Side-chain swaps in a minibinder against a GatB/YqeY domain-containing protein

The target was a GatB/YqeY domain-containing protein from Anaerolineales.

Target sequence: MTIKEALDSALKESLKSGDEIRKTTVRMALAAIKQVEVDKRTKLDDDGVISVLQKEVKNRRETIEDAKKAGRPDMVAAVENEIAILELYLPKEMDQAELKAIIEKITSEVGASSLADMGRVMKLVMPQVQGRASGDTISRAVREILNK

Starting minibinder sequence: SSEEARRNERNFLAGQQLQAEANQLEEEEEEEEELELDEEDRALNKELKAAVEKFEEKQKKAKGEADFDELDRLKYFIQLLMREARERREKRRQ

Backbone model:
């Protein structure tokens, strides 16, 4: 299911449940996606949708800073709720414990025990973590686990 | 570029719509017989009008991604102010 399809489903669900904050936020996200598609005369894939949503979150974080300076805590809270909803559709950054567990599972399964196995392990790890950790972060973690 | 021209036209129309919505909100407040606007309401209305004016001025000169990003932020902020004004009006009516 694409991110755009997930947003469409969330809009339908929010209309049925009467969740006004989710409804408003998802509508604005879909409108922002459509706006980019119209402006560029193209359809966005998930990577393009992620870029739009990340920009929406960034703009909201800047609005929060302005609202704090203006002494508007109710506005800050409202915008924080919208960010939390948008972040449900964005890639979650993988923590080190999760990354280590994946690498240890793969190295155990294939019998990798040294840096000579580095390339083979990287080939198997990359598909499982791509988009949630940088290549540099992954290679450092694999090297650390393989030792030597 | 033609992409920039389309974005500028969209933002021009958005400015007109925001101005119309702000005017309608003020007119609706003036029609409420039982209500006296307090100092917070007057400050909110002034801030809303200033933000819409800023959006329209910025739109006239907007070039490049940074300017378009700022217009997006101003539009969102104006929508938040309008939401607050509507919520305060609804509470007064109750």
């Amino acid at each position: 299911m694409t991110i755009k399809e997930a947003l469409d489903s969330a809009l339908k669900e929010s209309l049925k449940s009467g969740d006004e904050i989710r409804k408003t936020t998802v509508r604005m996200a879909l409108a922002a996606i459509k706006q980019v598609e119209v402006d560029k005369r193209t359809k966005l894939d998930d990577d393009g949708v992620i870029s739009v949503l990340q920009k929406e979150v960034k703009n909201r974080r800047e609005t929060i800073e302005d609202a704090k300076k203006a002494g508007r805590p109710d506005m800050v809270a409202a915008v924080e709720n919208e960010i939390a909803i948008l972040e449900l559709y964005l890639p979650k950054e993988m923590d080190q414990a999760e990354l280590k567990a994946i690498i240890e599972k793969i190295t155990s399964e294939v019998g990798a025990s040294s840096l000579a196995d580095m390339g083979r392990v990287m080939k198997l790890v990359m598909p499982q973590v791509q988009g949630r950790a940088s290549g540099d972060t992954i290679s450092r973690a694999v090297r650390e686990i393989l030792n030597k | 570029s033609s992409e920039e021209a389309r974005r500028n036209e969209r933002n021009f129309l958005a400015g007109q719509q925001l101005q119309a919505e702000a005017n309608q909100l003020e007119e609706e407040e003036e029609e409420e017989e039982e209500l006296e606007l307090d100092e917070e309401d007057r400050a909110l209305n002034k801030e809303l009008k200033a933000a819409v004016e800023k959006f329209e001025e910025k739109q006239k000169k907007a070039k490049g991604e940074a300017d378009f990003d700022e217009l997006d932020r101003l539009k969102y902020f104006i929508q938040l102010l309008m939401r607050e004004a509507r919520e305060r009006r609804e509470k007064r009516r109750q």

However plausible, the structures and binding effects described here were all computed rather than measured.

(1) Once L44K+Y76F was made in the starting binder, the predicted interaction with the target was severely undermined, and no reliable complex emerged. Binder L44 had only grazed target R72. Y76, on the third helix, had packed against target M28, R60, T63, V79 and E82, and hydrogen-bonded to R60 and E82. Phenylalanine lacks the hydroxyl for such bonds, although a lysine near target R72 could also have been unfavorable. The starting sequence remained the working design.

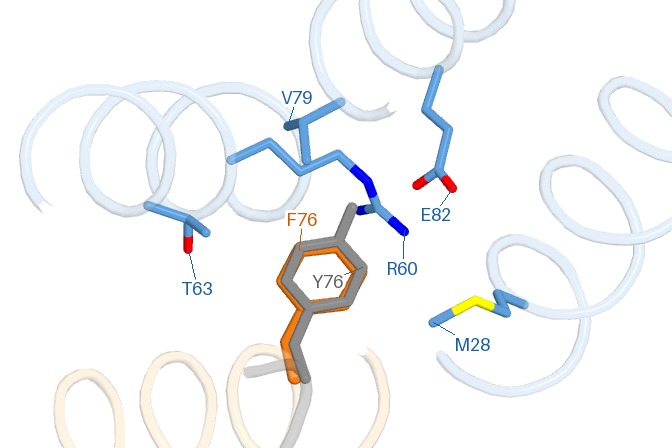
Y76F beside target M28, R60, T63, V79 and E82, with the old side chain in gray, the new one in orange and target residues in blue. In every panel, a dashed line is a polar contact in that particular model; the text follows the consensus of the predictions, so the two can differ.

(2) Predicted binding, given R10Y+E65Q+R73F, dropped far below that of the working design. Binder R10, on the first helix, had hydrogen-bonded to target Q35 and paired with D39, while binder E65 and R73 had formed salt bridges with target K55 and E62, respectively. Each swap removed a complementary charge, which may explain why the mutant had no dependable placement.

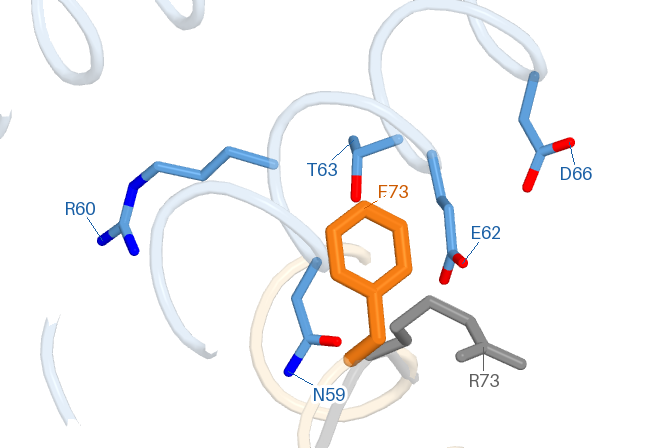
R73F near target N59, R60, E62, T63 and D66, overlaid on the earlier pose.

(3) The R6Q+E65D+D69R mutant's computed affinity was much lower than the working design's, and its position on the target was unresolved. Binder R6 had hydrogen-bonded to the backbone of target D39, and binder E65 and D69 had both paired with target K55. Shortening one acid and reversing the other's charge probably suited that lysine poorly, though R6Q may have contributed.

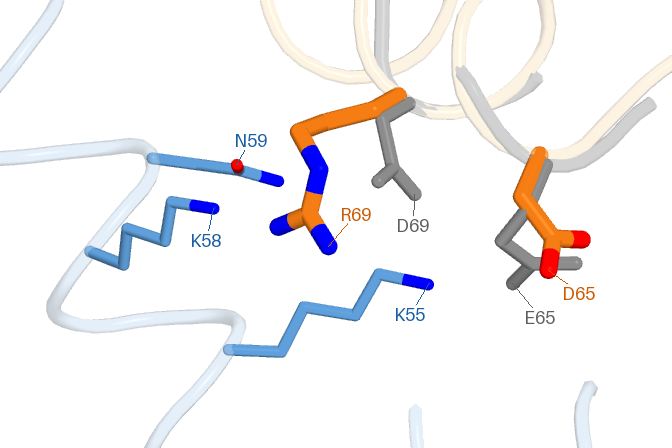
D69R and E65D near target K55, K58 and N59, overlaid on the earlier pose.

(4) D69G+Y76R was predicted to leave the binder far less able to bind, with no trustworthy pose. Glycine removed the acid facing target K55 and tends to destabilize helices. Arginine put a flexible positive side chain where the tyrosine ring had lain against target R60 and nonpolar M28 and V79. Either could have accounted for the loss.

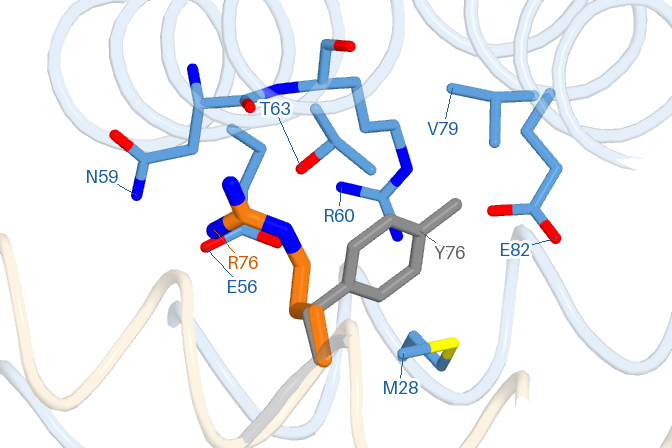
Y76R among target M28, E56, N59, R60, T63, V79 and E82, overlaid on the earlier pose.

(5) With L44I+R73V+R83Y in place, the modelled interaction was greatly weakened and no binding arrangement could be assigned. Binder L44 had contributed little contact, but R73 and R83 had formed salt bridges with target E62 and E82, respectively. Neither valine nor tyrosine supplies that positive charge, a plausible but unisolated cause.

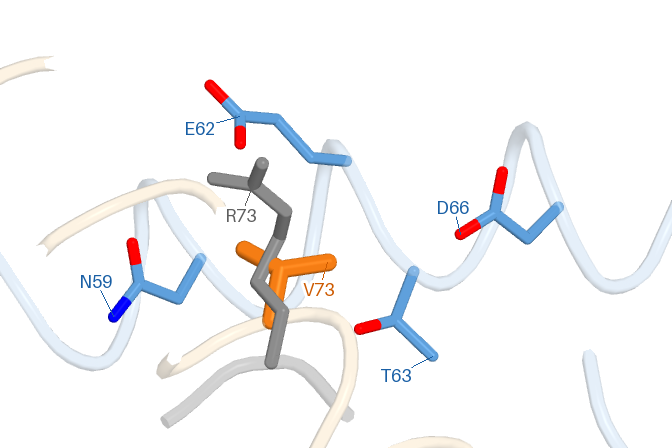
R73V beside target N59, E62, T63 and D66.

(6) Given R10H+R73Q, expected binding fell steeply, and the complex was again uncertain. Both new side chains could still hydrogen-bond, but they were shorter than arginine and largely or wholly neutral. The result suggested that polarity alone could not replace at least one of the salt bridges to target D39 and E62.

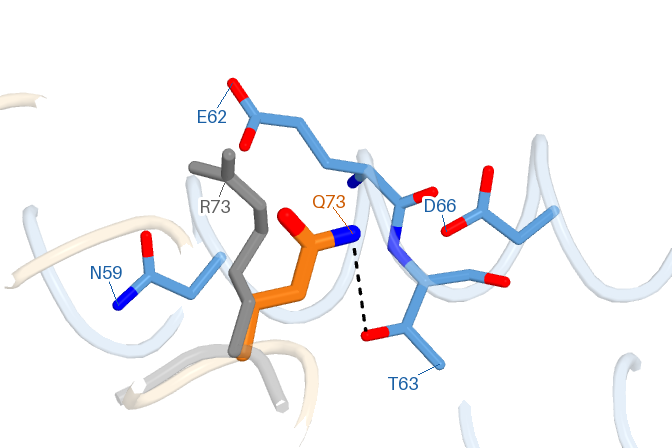
R73Q beside target N59, E62, T63 and D66.

(7) The predicted affinity of the E47F mutant was lower than that of the working design. E47, on the binder's second helix, had paired with R72 in a target loop, whereas phenylalanine found no stable partner. Binder D69 and L81 gained packing on target K55 and M75, but the hydrogen bonds from binder R10 to Q35 and Y76 to R60 disappeared. Binder E84 also came near the like-charged target D74. The ring apparently offered too little in exchange for the salt bridge.

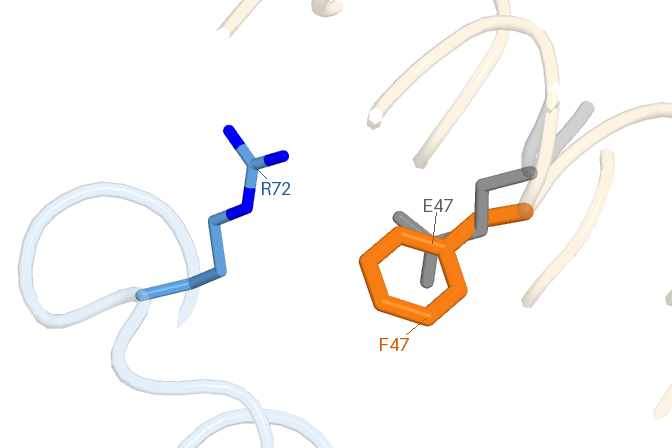
E47F beside target R72.

(8) E47L was expected to leave the binder about as able to bind as the working design. Leucine only brushed target A70, and the same hydrogen bonds were lost as with phenylalanine, along with binder F77's packing on M75. However, binder E40 now paired with target R72, binder D72 with target K55, and F77 packed on target T63. Another acid taking over R72 may have compensated for the missing glutamate. The swap was not kept.

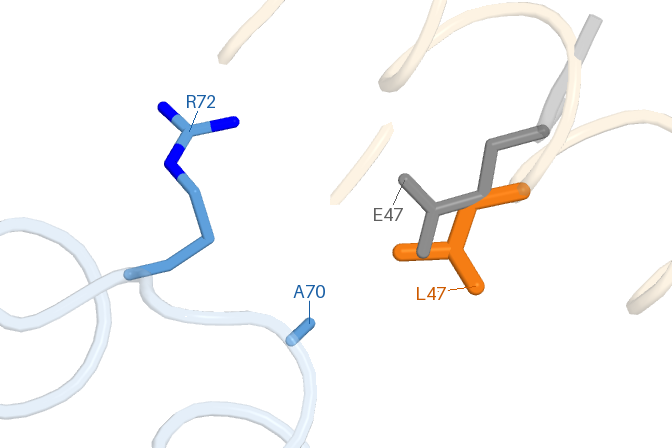
E47L beside target A70 and R72.

(9) Once R10L+E47Y was introduced, the computed interaction deteriorated sharply, leaving no credible pose. Leucine could not reproduce binder R10's polar bonds to target Q35 and D39, and tyrosine removed the charge facing target R72. The single swaps at position 47 had been milder, which cast suspicion on R10L without establishing it as the cause.

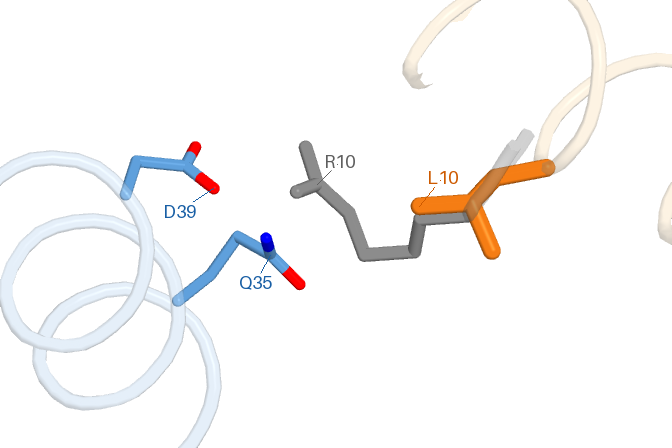
R10L beside target Q35 and D39.

(10) Modelled binding, given D69E+Y76F, dropped heavily, and the binder could not be placed reliably. Both swaps were conservative: the acid facing target K55 grew by a methylene, and the ring lost its hydroxyl. A second large loss involving Y76F suggested that the hydroxyl mattered, although this swap was never tested alone.

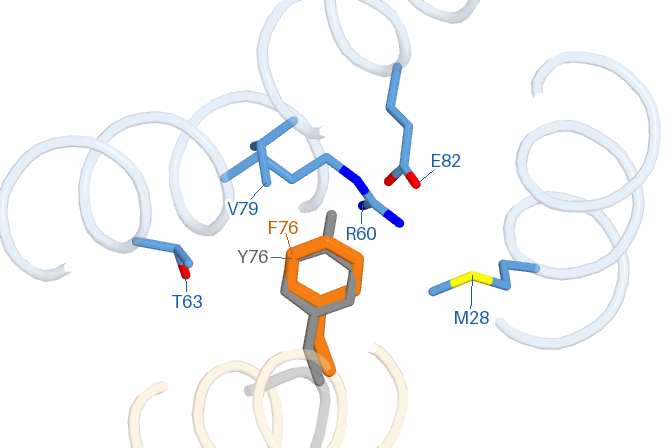
Y76F among target M28, R60, T63, V79 and E82.

(11) The E47K mutant's affinity was computed to be lower than the working design's. The salt bridge to target R72 gave way to a close approach of positive charges, and binder E84 came near acidic target D74. Repulsion was the likely cost, since neutral leucine had been tolerated at position 47.

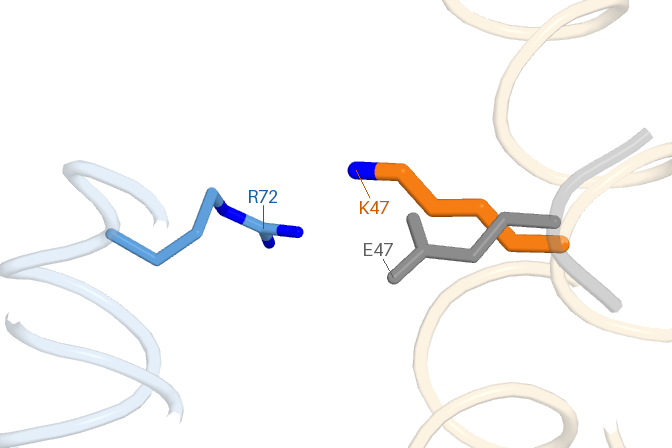
E47K beside target R72.

(12) R73Q+Y76T+L80F was predicted to leave the binder much less able to bind, and its pose was indeterminate. Glutamine gave up the salt bridge to target E62, and threonine was probably too small to cover the tyrosine's site. Phenylalanine added bulk where binder L80 had rested on target M75 and V79. These effects could not be separated.

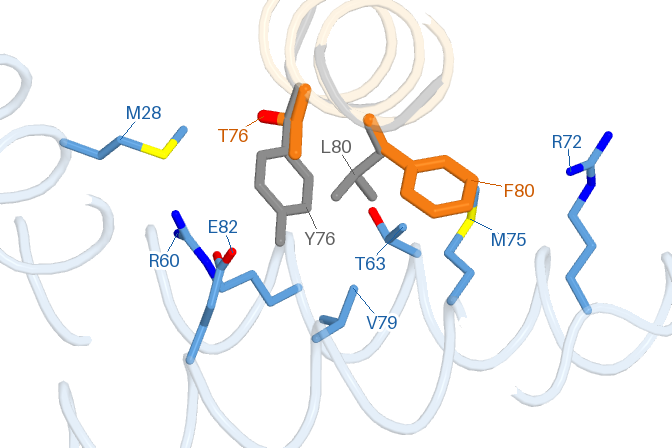
Y76T and L80F near target M28, R60, T63, R72, M75, V79 and E82, overlaid on the earlier pose.

(13) Once E84L was made, the predicted interaction was strengthened, and this mutant became the working design. Glutamate on the third helix had paired with target R72, whereas leucine made only light contact with target M75. Binder D72 gained a salt bridge to target K55, and Y76 lost its hydrogen bond to R60. These contacts did not clearly explain the gain. Possibly a nonpolar side chain was better suited than an acid to the neighborhood of target M75 and D74.

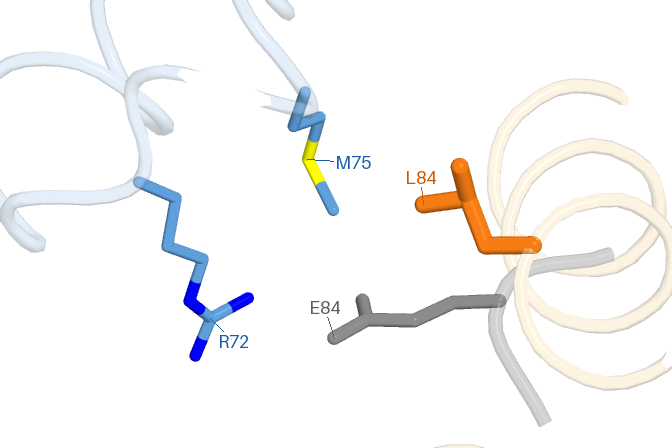
E84L beside target R72 and M75.

(14) Given R42K, expected binding stayed about level with the working design. Neither arginine nor lysine at this position on the binder's second helix engaged the target consistently, and the charge was unchanged. The swap was not carried forward.

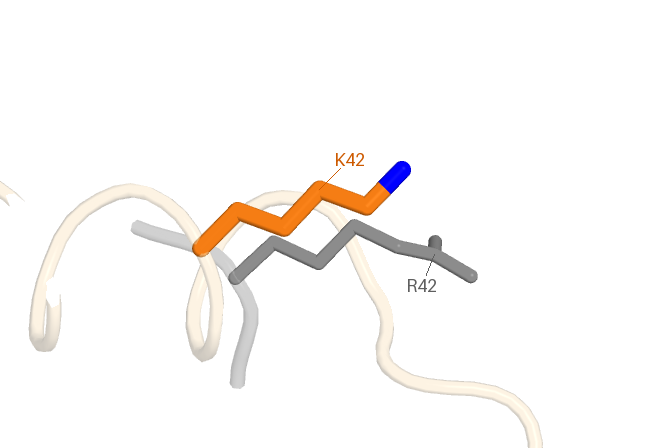
R42K, with no target residue close enough to be drawn.

(15) The modelled affinity of the E40R+Y76W+L80Y mutant was far below the working design's, with no convincing complex. Binder E40 had been near the like-charged target D74, so arginine might have relieved a repulsion. Tryptophan, however, removed the hydroxyl suited to target E82, and both new rings added bulk over target V79. Crowding or the lost hydrogen bond may have outweighed any benefit.

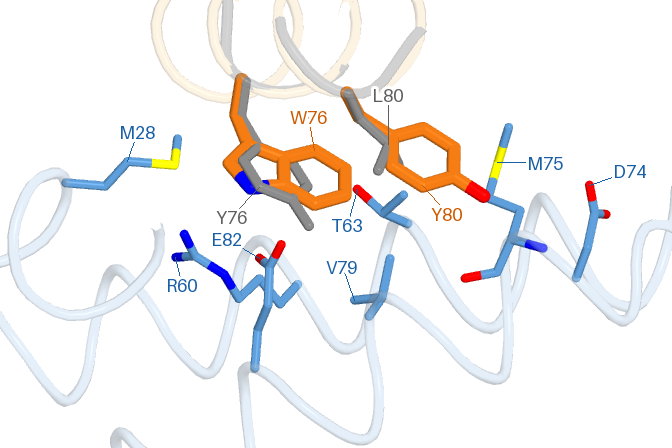
Y76W and L80Y near target M28, R60, T63, D74, M75, V79 and E82, overlaid on the earlier pose.

(16) F77W+L81E was predicted to leave the binder better able to bind, and both swaps joined E84L in the working design. Binder F77 had packed only on target M75, while the larger tryptophan also reached T63, D66 and A67. Binder L81 had scarcely met M75, but glutamate packed against it and paired with target R72. Binder L84 also settled onto target D74 and M75. Salt bridges from binder E47 to R72, D72 to K55 and R73 to D66 were lost. Broader packing and a new partner for R72 apparently outweighed those losses, though neither swap could be credited alone.

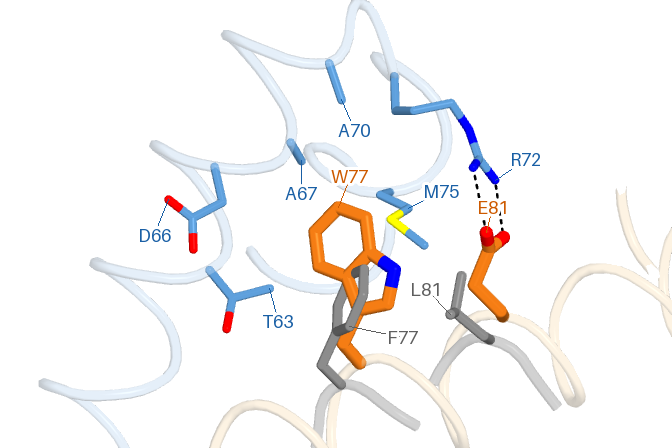
F77W and L81E beside target T63, D66, A67, A70, R72 and M75.

(17) With E29Q+L35G+Q59A added, the computed interaction was stronger than that of the working design, and all three swaps were kept. They lay in the binder's first helix, the following loop and the second helix, respectively, and none had a lasting target contact before or after. Binder E3 lost its salt bridge to target K40. The contacts did not explain the gain, which may have come from an effect on the binder's own fold.

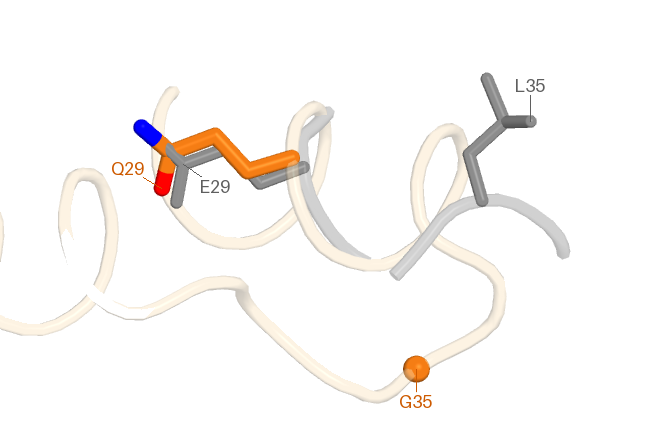
E29Q and L35G, with no target residue close enough to be drawn.

The best design overall carried E29Q+L35G+Q59A+F77W+L81E+E84L. Its interface was modelled with confidence, and it was predicted to bind far better than the starting binder.

Final sequence: SSEEARRNERNFLAGQQLQAEANQLEEEQEEEEEGELDEEDRALNKELKAAVEKFEEKAKKAKGEADFDELDRLKYWIQLEMRLARERREKRRQ

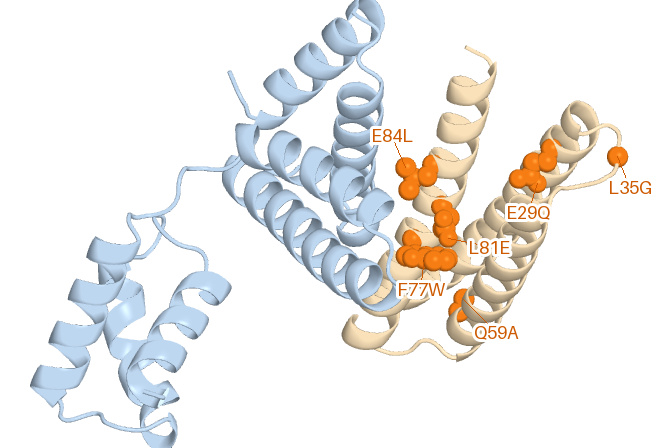
The final complex, with the target in pale blue, the binder in pale orange and side chains that differ from the start as orange spheres.

The predictions favored an interface carried mainly by the binder's third helix. Tyrosine at 76 covered target M28, R60, T63, V79 and E82, retaining its hydrogen bond to E82. Around target M75, the preferred combination was tryptophan at 77, leucine at 80 and 84, and glutamate at 81, which also paired with target R72. Complementary charges surrounded this packing: binder E65 and D69 for target K55, R73 for E62, R83 for E82, and R88 for D74. On the first helix, binder R6 and R10 held the region of target Q35 and D39.

The predictions argued against lysine or phenylalanine at binder position 47, and against an acid at 84 when leucine could be used. Every mutant that replaced binder R10, D69, R73 or Y76, or enlarged L80, fared far worse. Because those swaps always came in combinations, the evidence favored preserving these residues as a set, without showing that each was indispensable.